# Mutating an antibody Fv against a single-stranded DNA-binding protein

The target was a single-stranded DNA-binding protein from an unclassified Phenylobacterium.

Target sequence: MLTRGGHFQEVLVNRITLVGNVGGDAEIRTTSTGARVASFSVATNDGYRNSAGEWVDDPTWHRVVAFSEGLVEMLERNAKKGRTVALSGRMTYRKWRKDGEKTDRTQAEIVLDRNAEIEFHSPLAGED

Starting Fv, with each chain numbered sequentially: VH: EVKLEESGGGLVQAGGSMKLSCVASGFRLSNYEMNWVRQSPEKGLEWVAEILDKLNGGATHYAESVKGRFSISRDDSRSTVYLQMNNLRAEDTGIYYCTRGEPGGGDGFGYWGQGTSVTVSS VL: DIVLTQSPASLAVSPGQRATISCRPSESVDDDLWDYLNWFQQKPGQPPKLLIYAAKNLASGVPARFTGSGSGTDFSLNIHPMEEDDIAMYFCQQTFSLPYTFGGGTKLEIK

Backbone model:
């Protein structure tokens, strides 16, 4: 109900949902300010049949990052290679220019913000 | 299974030209950054050229020692990366490797071919 | 260009012991999120094989006895326990800025 001043405001949503497999154990890095960052990849399968009739796996890899310490700790324990994961997060496009390159690179990243949802579906070896 | 297979090397006179090929299989080439790296006893491992993935416009960059003489390209329909080498010099002698980046972006060197030998005689 | 200084140039280690190889870039290879430093193993007649990427992350299929550490301008590769299969040359590489550069290598042998 956004009628103050007689105006309606549109709701804008940035949310992506994936179900896929963790490609490798989560990477943990400490930033220059001391904050911890977790990142990992999630595969979704886009396989196809080539011109010779052979099946070729060609997964789409999605980069997932988290900045909050609670998520980082959970991902450190749980985001292990091969596990099935269901998640929702915010889609971002990080741009940078590598020193010596003439144009910016763009990296699509799914950020697990405070509204993110994430659940791992297969048992983790040695943990509950 | 990801495979990279280089070919086209051999003996060439200084000032000559040569075109190397790298046939890629097991992945969609257009989704990946590809690099050429060469190796010699005198200089060790030396990066030569990169070509970025299609979504990053297929941009190319070169080591200063080869800029203006070498050209990296790709044909995604043939799943092949090329290195055209012109005005070759003795210091271009070495084993030339084709490499692919890691999944999920970035510029890793996770997959390498067996290499093709280039010898530039003076 | 970023120069990567590896030490030692040669190292002999008894099986079961620890091997430590150092790589020191001439300037920081870090963007506040990632250390752009890789480690490779190379055996005679073979291409380099990626062991560690982004300083600390184990590449697919690489045994956990390989450990990467360090940041900025000071990096190490540790192998513990040392096995005969680990006899090889080892190289670091930076991918922070063009041109990408490699260290001069460390020869690892059985003592």
């Amino acid at each position: 109900m956004l009628t103050r001043g007689g105006h309606f405001q549109e709701v804008l949503v940035n949310r992506i949902t994936l179900v896929g497999n963790v490609g490798g154990d989560a990477e943990i890095r400490t930033t220059s300010t001391g904050a911890r960052v977790a990142s990992f990849s999630v595969a979704t399968n886009d396989g196809y049949r080539n011109s010779a009739g052979e099946w070729v796996d060609d997964p789409t890899w999605h980069r997932v990052v988290a900045f909050s310490e609670g998520l980082v700790e959970m991902l450190e324990r749980n985001a292990k290679k091969g596990r099935t994961v269901a998640l929702s997060g915010r889609m971002t496009y990080r741009k940078w220019r590598k020193d010596g390159e003439k144009t910016d690179r763009t990296q699509a990243e799914i950020v697990l913000d405070r509204n993110a949802e994430i659940e791992f579906h297969s048992p983790l070896a040695g943990e509950d | 299974e990801v495979k990279l297979e280089e070919s086209g090397g051999g003996l060439v006179q200084a000032g000559g030209s040569m075109k190397l090929s790298c046939v890629a299989s097991g992945f969609r080439l257009s989704n990946y950054e590809m690099n050429w790296v060469r190796q010699s006893p005198e200089k060790g491992l030396e990066w030569v050229a990169e070509i970025l993935d299609k979504l990053n416009g297929g941009a190319t960059h070169y080591a200063e020692s080869v800029k203006g003489r070498f050209s990296i390209s790709r044909d995604d329909s043939r799943s092949t990366v090329y290195l055209q080498m012109n005005n070759l010099r003795a210091e271009d002698t070495g084993i030339y490797y084709c490499t692919r980046g890691e999944p999920g972006g970035g510029d890793g060197f996770g997959y390498w071919g067996q290499g093709t030998s280039v010898t530039v005689s003076s | 260009d970023i120069v990567l200084t590896q030490s030692p140039a040669s190292l002999a280690v008894s099986p079961g012991q620890r091997a430590t190889i150092s790589c020191r870039p001439s300037e920081s290879v870090d963007d506040d999120l990632w250390d752009y430093l890789n480690w490779f193993q190379q055996k005679p007649g073979q291409p380099p094989k990626l062991l560690i990427y982004a300083a600390k992350n184990l590449a697919s299929g690489v045994p956990a006895r390989f450990t990467g550490s360090g940041s900025g301008t000071d990096f190490s590769l540790n192998i513990h326990p040392m096995e005969e299969d680990d006899i090889a040359m080892y190289f670091c590489q930076q991918t922070f800025s063009l041109p990408y550069t490699f260290g001069g290598g460390t020869k690892l042998e059985i003592k």

All structures, and every mutation's effect on binding, were computed rather than measured.

## Heavy N56T and light Y53P

Heavy Asn56 hydrogen-bonded to the backbone of target Thr106, while light Tyr53 had no steady contact. With heavy N56T and light Y53P applied, binding was predicted to weaken. The variant could not be placed reliably on the target, leaving the cause unclear, and the starting sequence remained the working design.

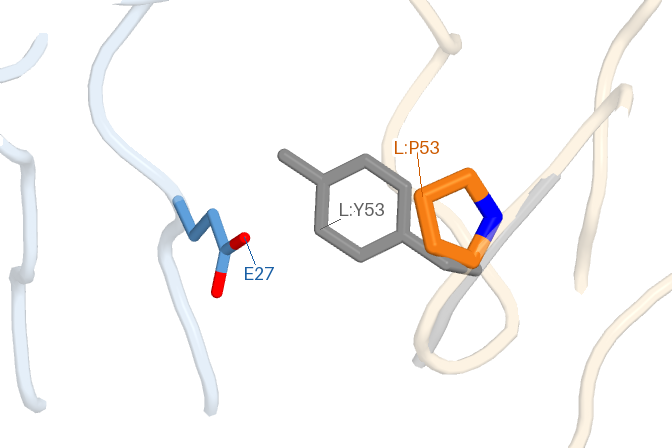
Light Y53P overlaid on the earlier pose near target Glu27, with the old side chain gray, the new one orange and the target blue. Each close-up shows one of several predicted models, with close polar atoms joined by dashes; a bond that most other predictions lack is treated as absent in the text.

## Heavy P103G and light D35S

Heavy Pro103 lacked a steady partner, and light Asp35 formed a salt bridge with target Arg29. The variant combining P103G and D35S was predicted to bind more avidly, and became the working design.

Light Ser35 hydrogen-bonded to target Arg29, and heavy Gly103 grazed target Trp61. Heavy Arg28 and light Asp32 also gained hydrogen bonds. Glycine may have loosened CDR-H3, but neither mutation was tested alone.

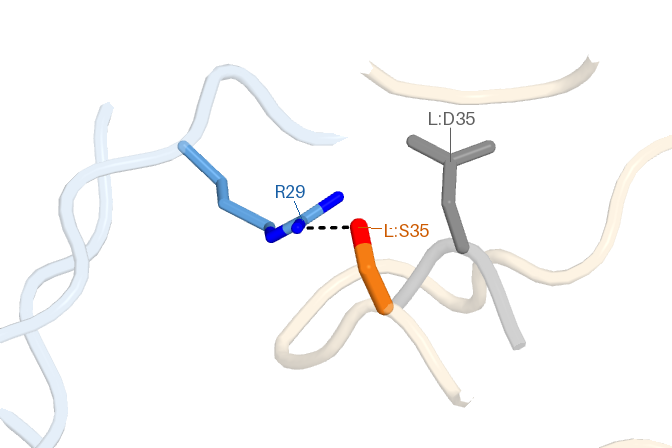
Light D35S beside target Arg29.

## Heavy D107Y

Heavy Asp107, in CDR-H3, made no lasting contact. D107Y weakened predicted affinity and was dropped. The tyrosine packed against target Trp61 and Arg63, but the pose shifted and heavy Arg28 lost contacts with target Asp46, Tyr48 and Asp58, perhaps outweighing the gains.

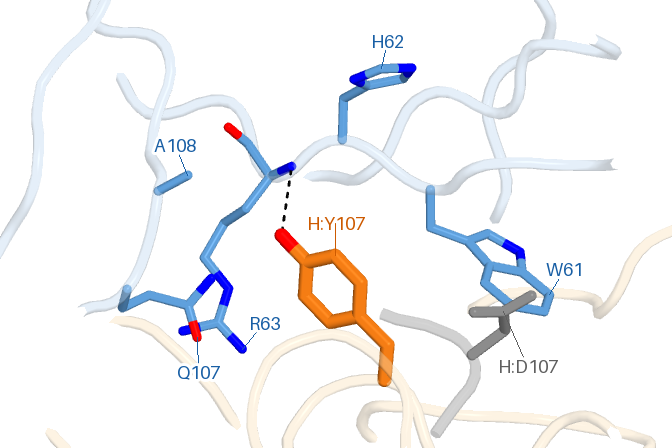
Heavy D107Y near target Trp61, His62 and Arg63, with the old binder overlaid on the new pose.

## Light F96L

Light Phe96, in CDR-L3, only brushed target Lys98. With F96L, the binder was computed to bind about as strongly as the working design, which stayed unchanged. Leucine skimmed target Lys98 and Asp99, suggesting that the aromatic ring had contributed little.

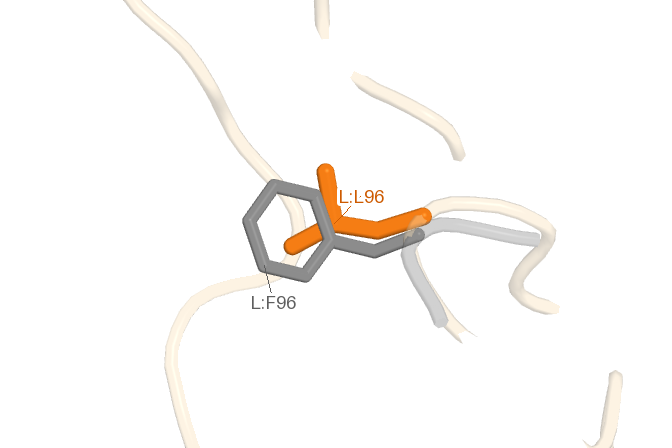
Light F96L, with no target residue close enough to draw.

## Heavy R28N and light D32Y

Heavy Arg28 contacted target Asp46 and Tyr48 and formed a salt bridge with Asp58. Light Asp32 touched target Thr31 and hydrogen-bonded to the Ser32 backbone. Once R28N and D32Y were introduced, modelled binding became neither tighter nor weaker, and neither was kept.

Heavy Asn28 only grazed target Asp58, while light Tyr32 settled against target Phe67 and Arg94. New packing may have offset the lost polar contacts.

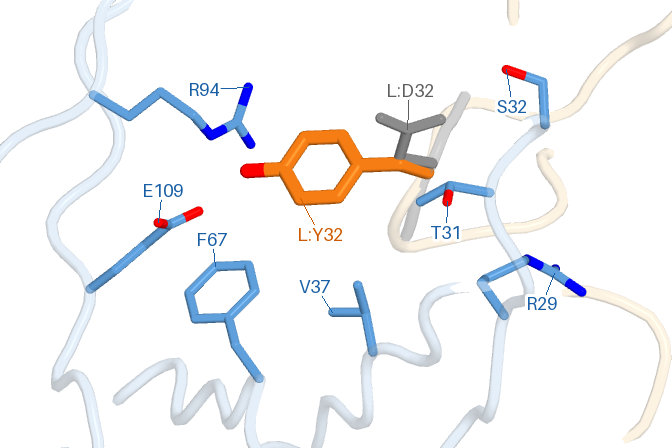
Light D32Y among target residues including Thr31, Ser32, Phe67 and Arg94.

## Light Y53H and F96L

Light Tyr53, a framework residue, now lightly touched target Gly23 and Gly24, and light Phe96 brushed target Lys98. Predicted affinity for the variant carrying Y53H and F96L went up, and both mutations were carried forward.

Light His53 packed against target Trp61 in a shifted pose, while light Leu96 remained peripheral. Heavy Arg28 lost contacts, but heavy Glu1 reached target Tyr48, and light Asp30 and Asp31 gained contacts with target Arg29. Since F96L alone had been neutral, histidine probably drove the gain, alone or with leucine's help.

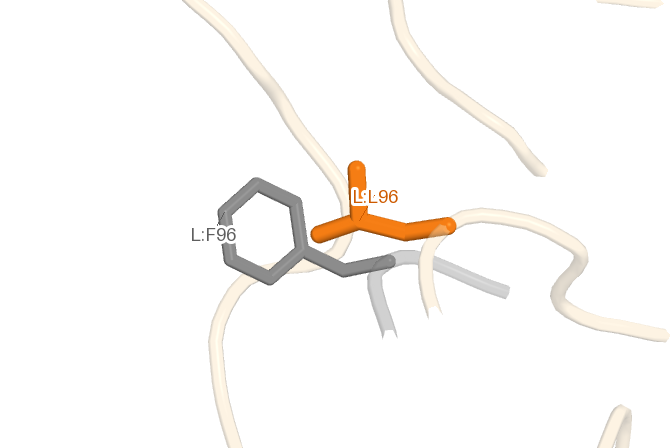
Light F96L in the double mutant, with no target residue near enough to show.

## Heavy E33S

Heavy Glu33, in CDR-H1, formed a salt bridge with target Arg105. With E33S applied, binding was expected to weaken, so glutamate stayed. Serine made no steady contact, and hydrogen bonds to target Glu101 and Lys102 also disappeared. It was probably too short, and lacked the charge, to hold the arginine.

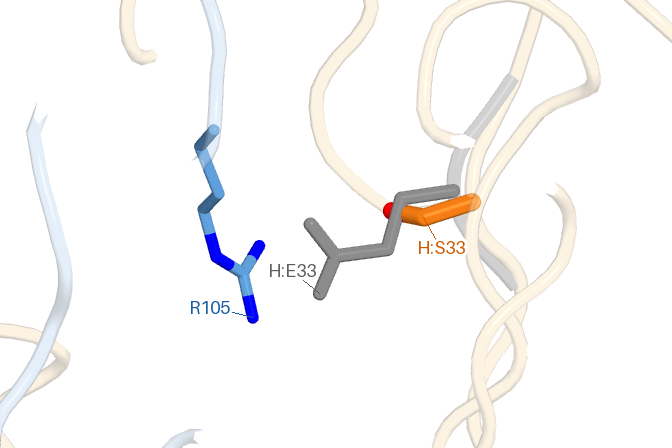
Heavy E33S beside target Arg105.

## Heavy G105Y and light D32Y

The heavy Gly105 backbone hydrogen-bonded to target Trp61 and Arg63, and light Asp32 engaged target Thr31 and Ser32. The variant with G105Y and D32Y was predicted to bind far less avidly and was discarded.

Both tyrosines made only glancing contacts, and the backbone bonds at heavy position 105 vanished. Because D32Y had been tolerated earlier, suspicion fell on G105Y, although that earlier variant had a different background.

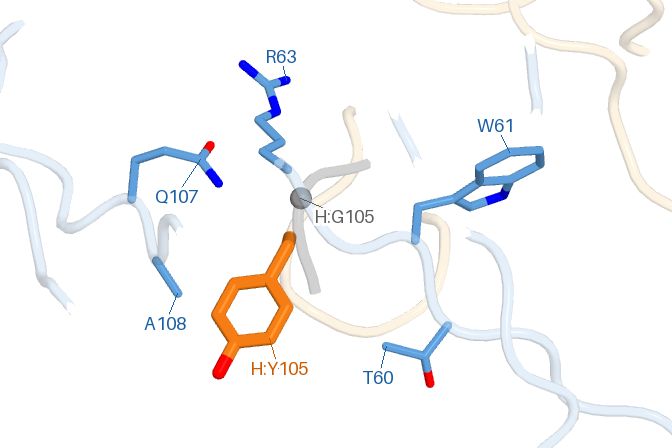
Heavy G105Y near target Thr60, Trp61, Arg63 and Gln107.

## Heavy G103H and light L98S

Heavy Gly103 shared a backbone hydrogen bond with target Trp61. Light Leu98 shared one with target Asp99 and lay against Gly100 and Glu101. Together, G103H and L98S lowered computed affinity and were set aside.

Heavy His103 kept its backbone bond and added packing with target Thr60, but light Ser98 scarcely reached target Glu101, and heavy Glu33 lost its salt bridge. Removing leucine seemed the likelier cause, though it was not isolated.

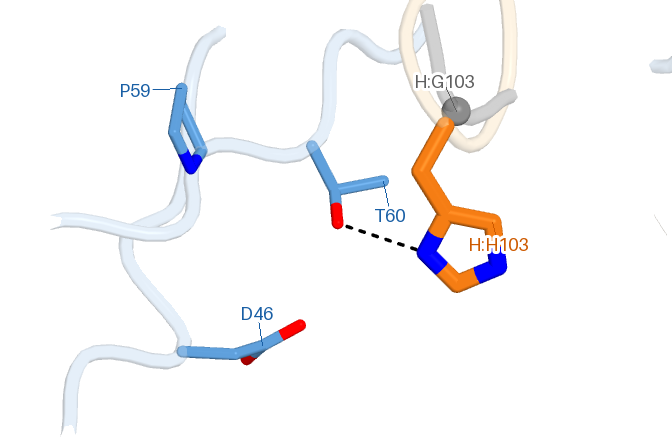
Heavy G103H near target Asp46, Pro59 and Thr60.

## Heavy G105L and light D32E

G105L replaced the heavy glycine bonded to target Trp61 and Arg63, and D32E lengthened the light aspartate beside target Thr31 and Ser32. This binder was modelled to bind about as strongly as the working design and was not adopted.

Heavy Leu105 traded its bond to target Trp61 for packing and kept the Arg63 bond, while light Glu32 retained the bonds to target Ser32. Glycine was apparently not essential here.

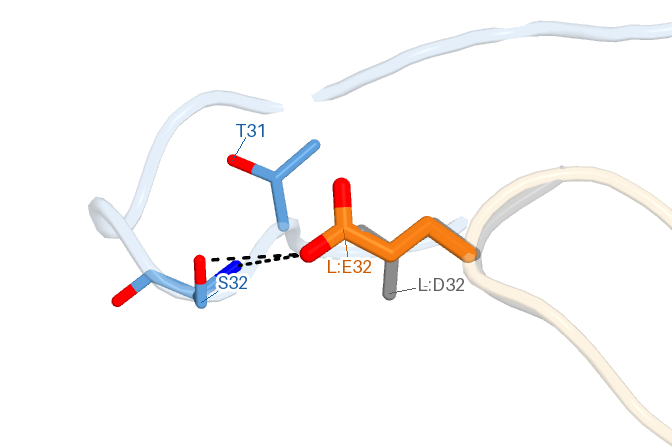
Light D32E beside target Thr31 and Ser32.

## Light T95W

Light Thr95, in CDR-L3, hydrogen-bonded through its backbone to target Lys98. Once T95W was introduced, the Fv became a far weaker predicted binder, so threonine stayed.

The backbone bond survived, but light His53 left target Trp61, and hydrogen bonds to target Glu101 and Lys102 were lost. The bulky indole probably disturbed the surrounding fit.

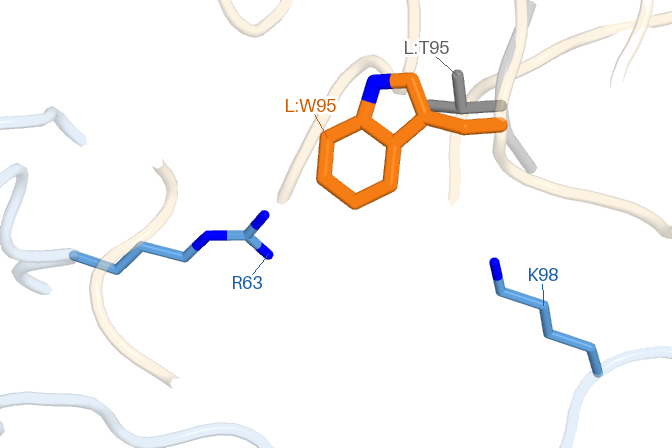
Light T95W near target Arg63 and Lys98.

## Heavy G103R

Heavy Gly103 offered only its backbone bond to target Trp61. Predicted affinity rose with G103R, and this variant became the working design.

Arginine preserved that bond, formed a salt bridge with target Asp58, and both packed against and hydrogen-bonded to target Thr60. Its long, positive side chain appeared well suited to reaching the acidic loop.

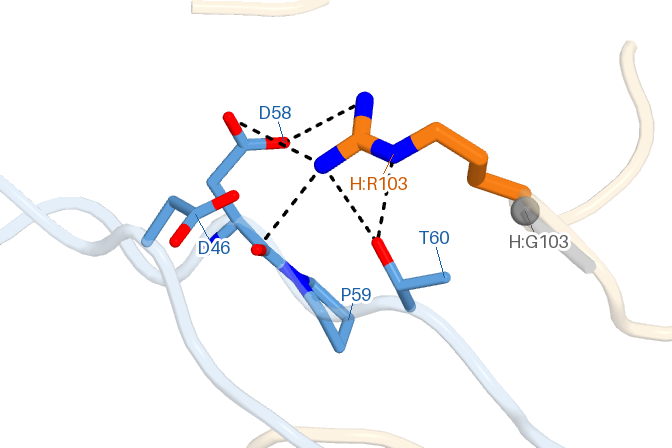
Heavy G103R near target Asp46, Asp58, Pro59 and Thr60.

## Light S97N and L98I

Light Ser97 rested against target Asp99, and light Leu98 contacted target Asp99, Gly100 and Glu101. With S97N and L98I applied, binding was predicted to weaken, and both were dropped. Isoleucine kept leucine's contacts and asparagine added a hydrogen bond to the target Asp99 backbone, so the contacts did not explain the decline.

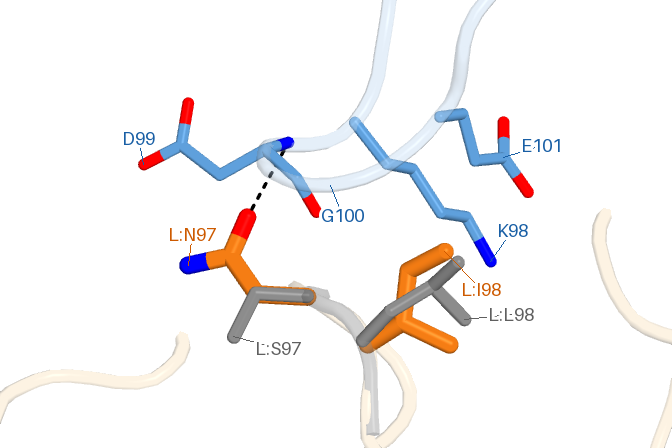
Light S97N and L98I beside target Lys98, Asp99, Gly100 and Glu101.

## Heavy R103D

Heavy Arg103 engaged target Asp58, Thr60 and Trp61. The R103D variant was expected to bind less avidly, so arginine stayed.

Aspartate found no steady partner, and heavy Glu102 lost its hold on target Trp61, although heavy Asp107 gained packing there. A short, negative side chain could not replace the salt bridge and may have been repelled by target Asp58.

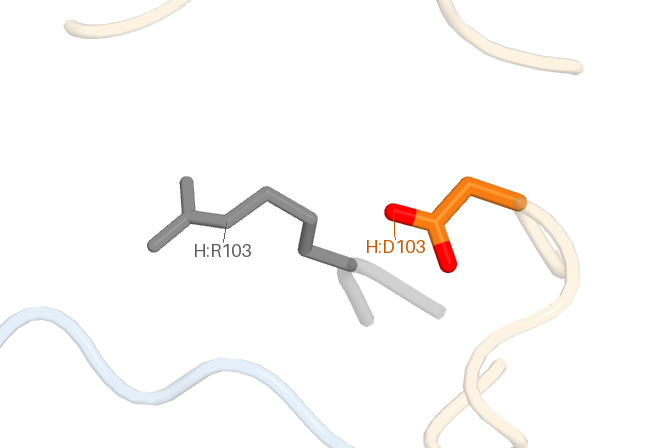
Heavy R103D, with the old binder overlaid on the new pose and no target residue close enough to draw.

## Light L58M

Light Leu58, in CDR-L2, shared a backbone bond with target Gly23 and leaned on target Lys81. L58M left predicted affinity essentially as it was and was not kept. Methionine reproduced both contacts, suggesting that either hydrophobic side chain could serve.

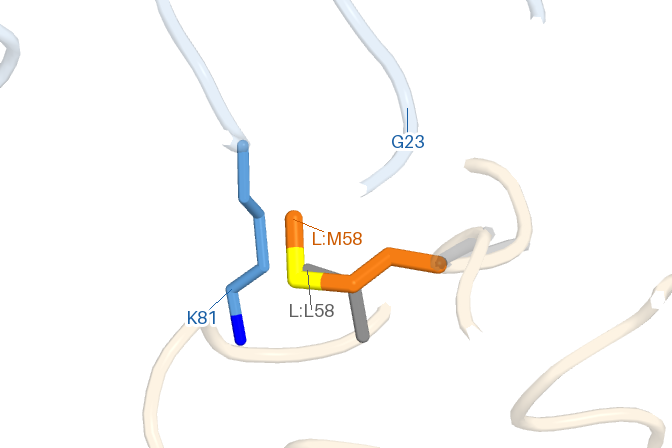
Light L58M beside target Gly23 and Lys81.

## Light D32R

Light Asp32, in CDR-L1, touched target Thr31 and hydrogen-bonded to target Ser32. With D32R, computed binding was about as strong as before, and the working design stood.

Arginine formed a salt bridge with target Glu109 but sat near the like-charged target Arg94 and gave up the Ser32 bonds. These effects plausibly cancelled.

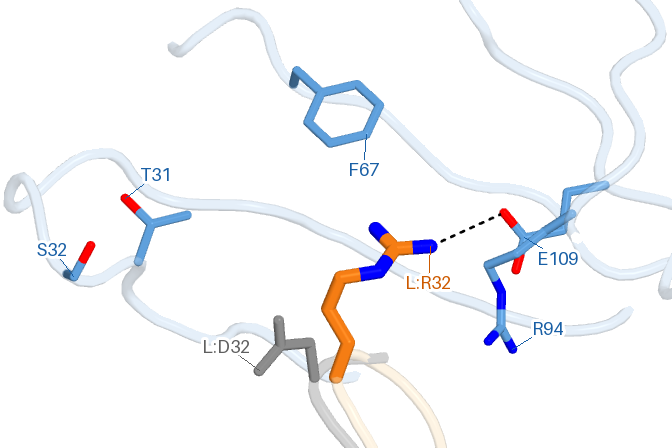
Light D32R among target Thr31, Ser32, Phe67, Arg94 and Glu109.

## The final design and what the target wanted

The best design carried heavy P103R, reached through glycine, and light D35S, Y53H and F96L. Its predicted binding was far better than the start's, and its interface was modelled with confidence.

Final Fv: VH: EVKLEESGGGLVQAGGSMKLSCVASGFRLSNYEMNWVRQSPEKGLEWVAEILDKLNGGATHYAESVKGRFSISRDDSRSTVYLQMNNLRAEDTGIYYCTRGERGGGDGFGYWGQGTSVTVSS VL: DIVLTQSPASLAVSPGQRATISCRPSESVDDDLWSYLNWFQQKPGQPPKLLIHAAKNLASGVPARFTGSGSGTDFSLNIHPMEEDDIAMYFCQQTLSLPYTFGGGTKLEIK

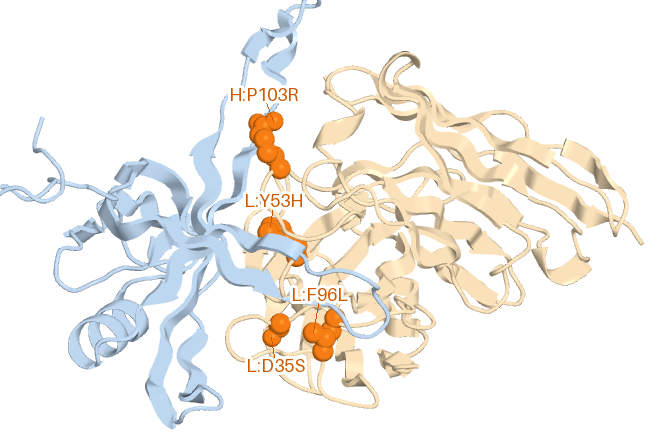
The final complex, with the target pale blue, the binder pale orange and side chains that differ from the start as orange spheres.

The predictions favored matched charges: an acid at heavy 33 facing target Arg105, alongside heavy Glu50, and arginine at heavy 103 facing target Asp58. They also favored surrounding target Trp61 with light His53, heavy Glu102 and the backbone of heavy 103.

In the preferred model, CDR-L3 held the target's Lys98 to Glu101 loop through compact residues at light 95 and 97, leucine at 98 and a hydrogen-bonding tyrosine at 100. Polar light Asp30 and Ser35 engaged target Arg29, while light Leu33 and Trp34 packed against the target's strands. Light positions 32, 58 and 96 each tolerated a single substitution.

The predictions argued against tryptophan at light 95, serine at heavy 33, aspartate at heavy 103 and tyrosine at heavy 107. Tyrosine at heavy 105, proline at light 53 and replacements for light Leu98 also looked risky, though they were tested only in pairs. New contacts alone did not guarantee better predicted binding, especially when established ones were lost elsewhere.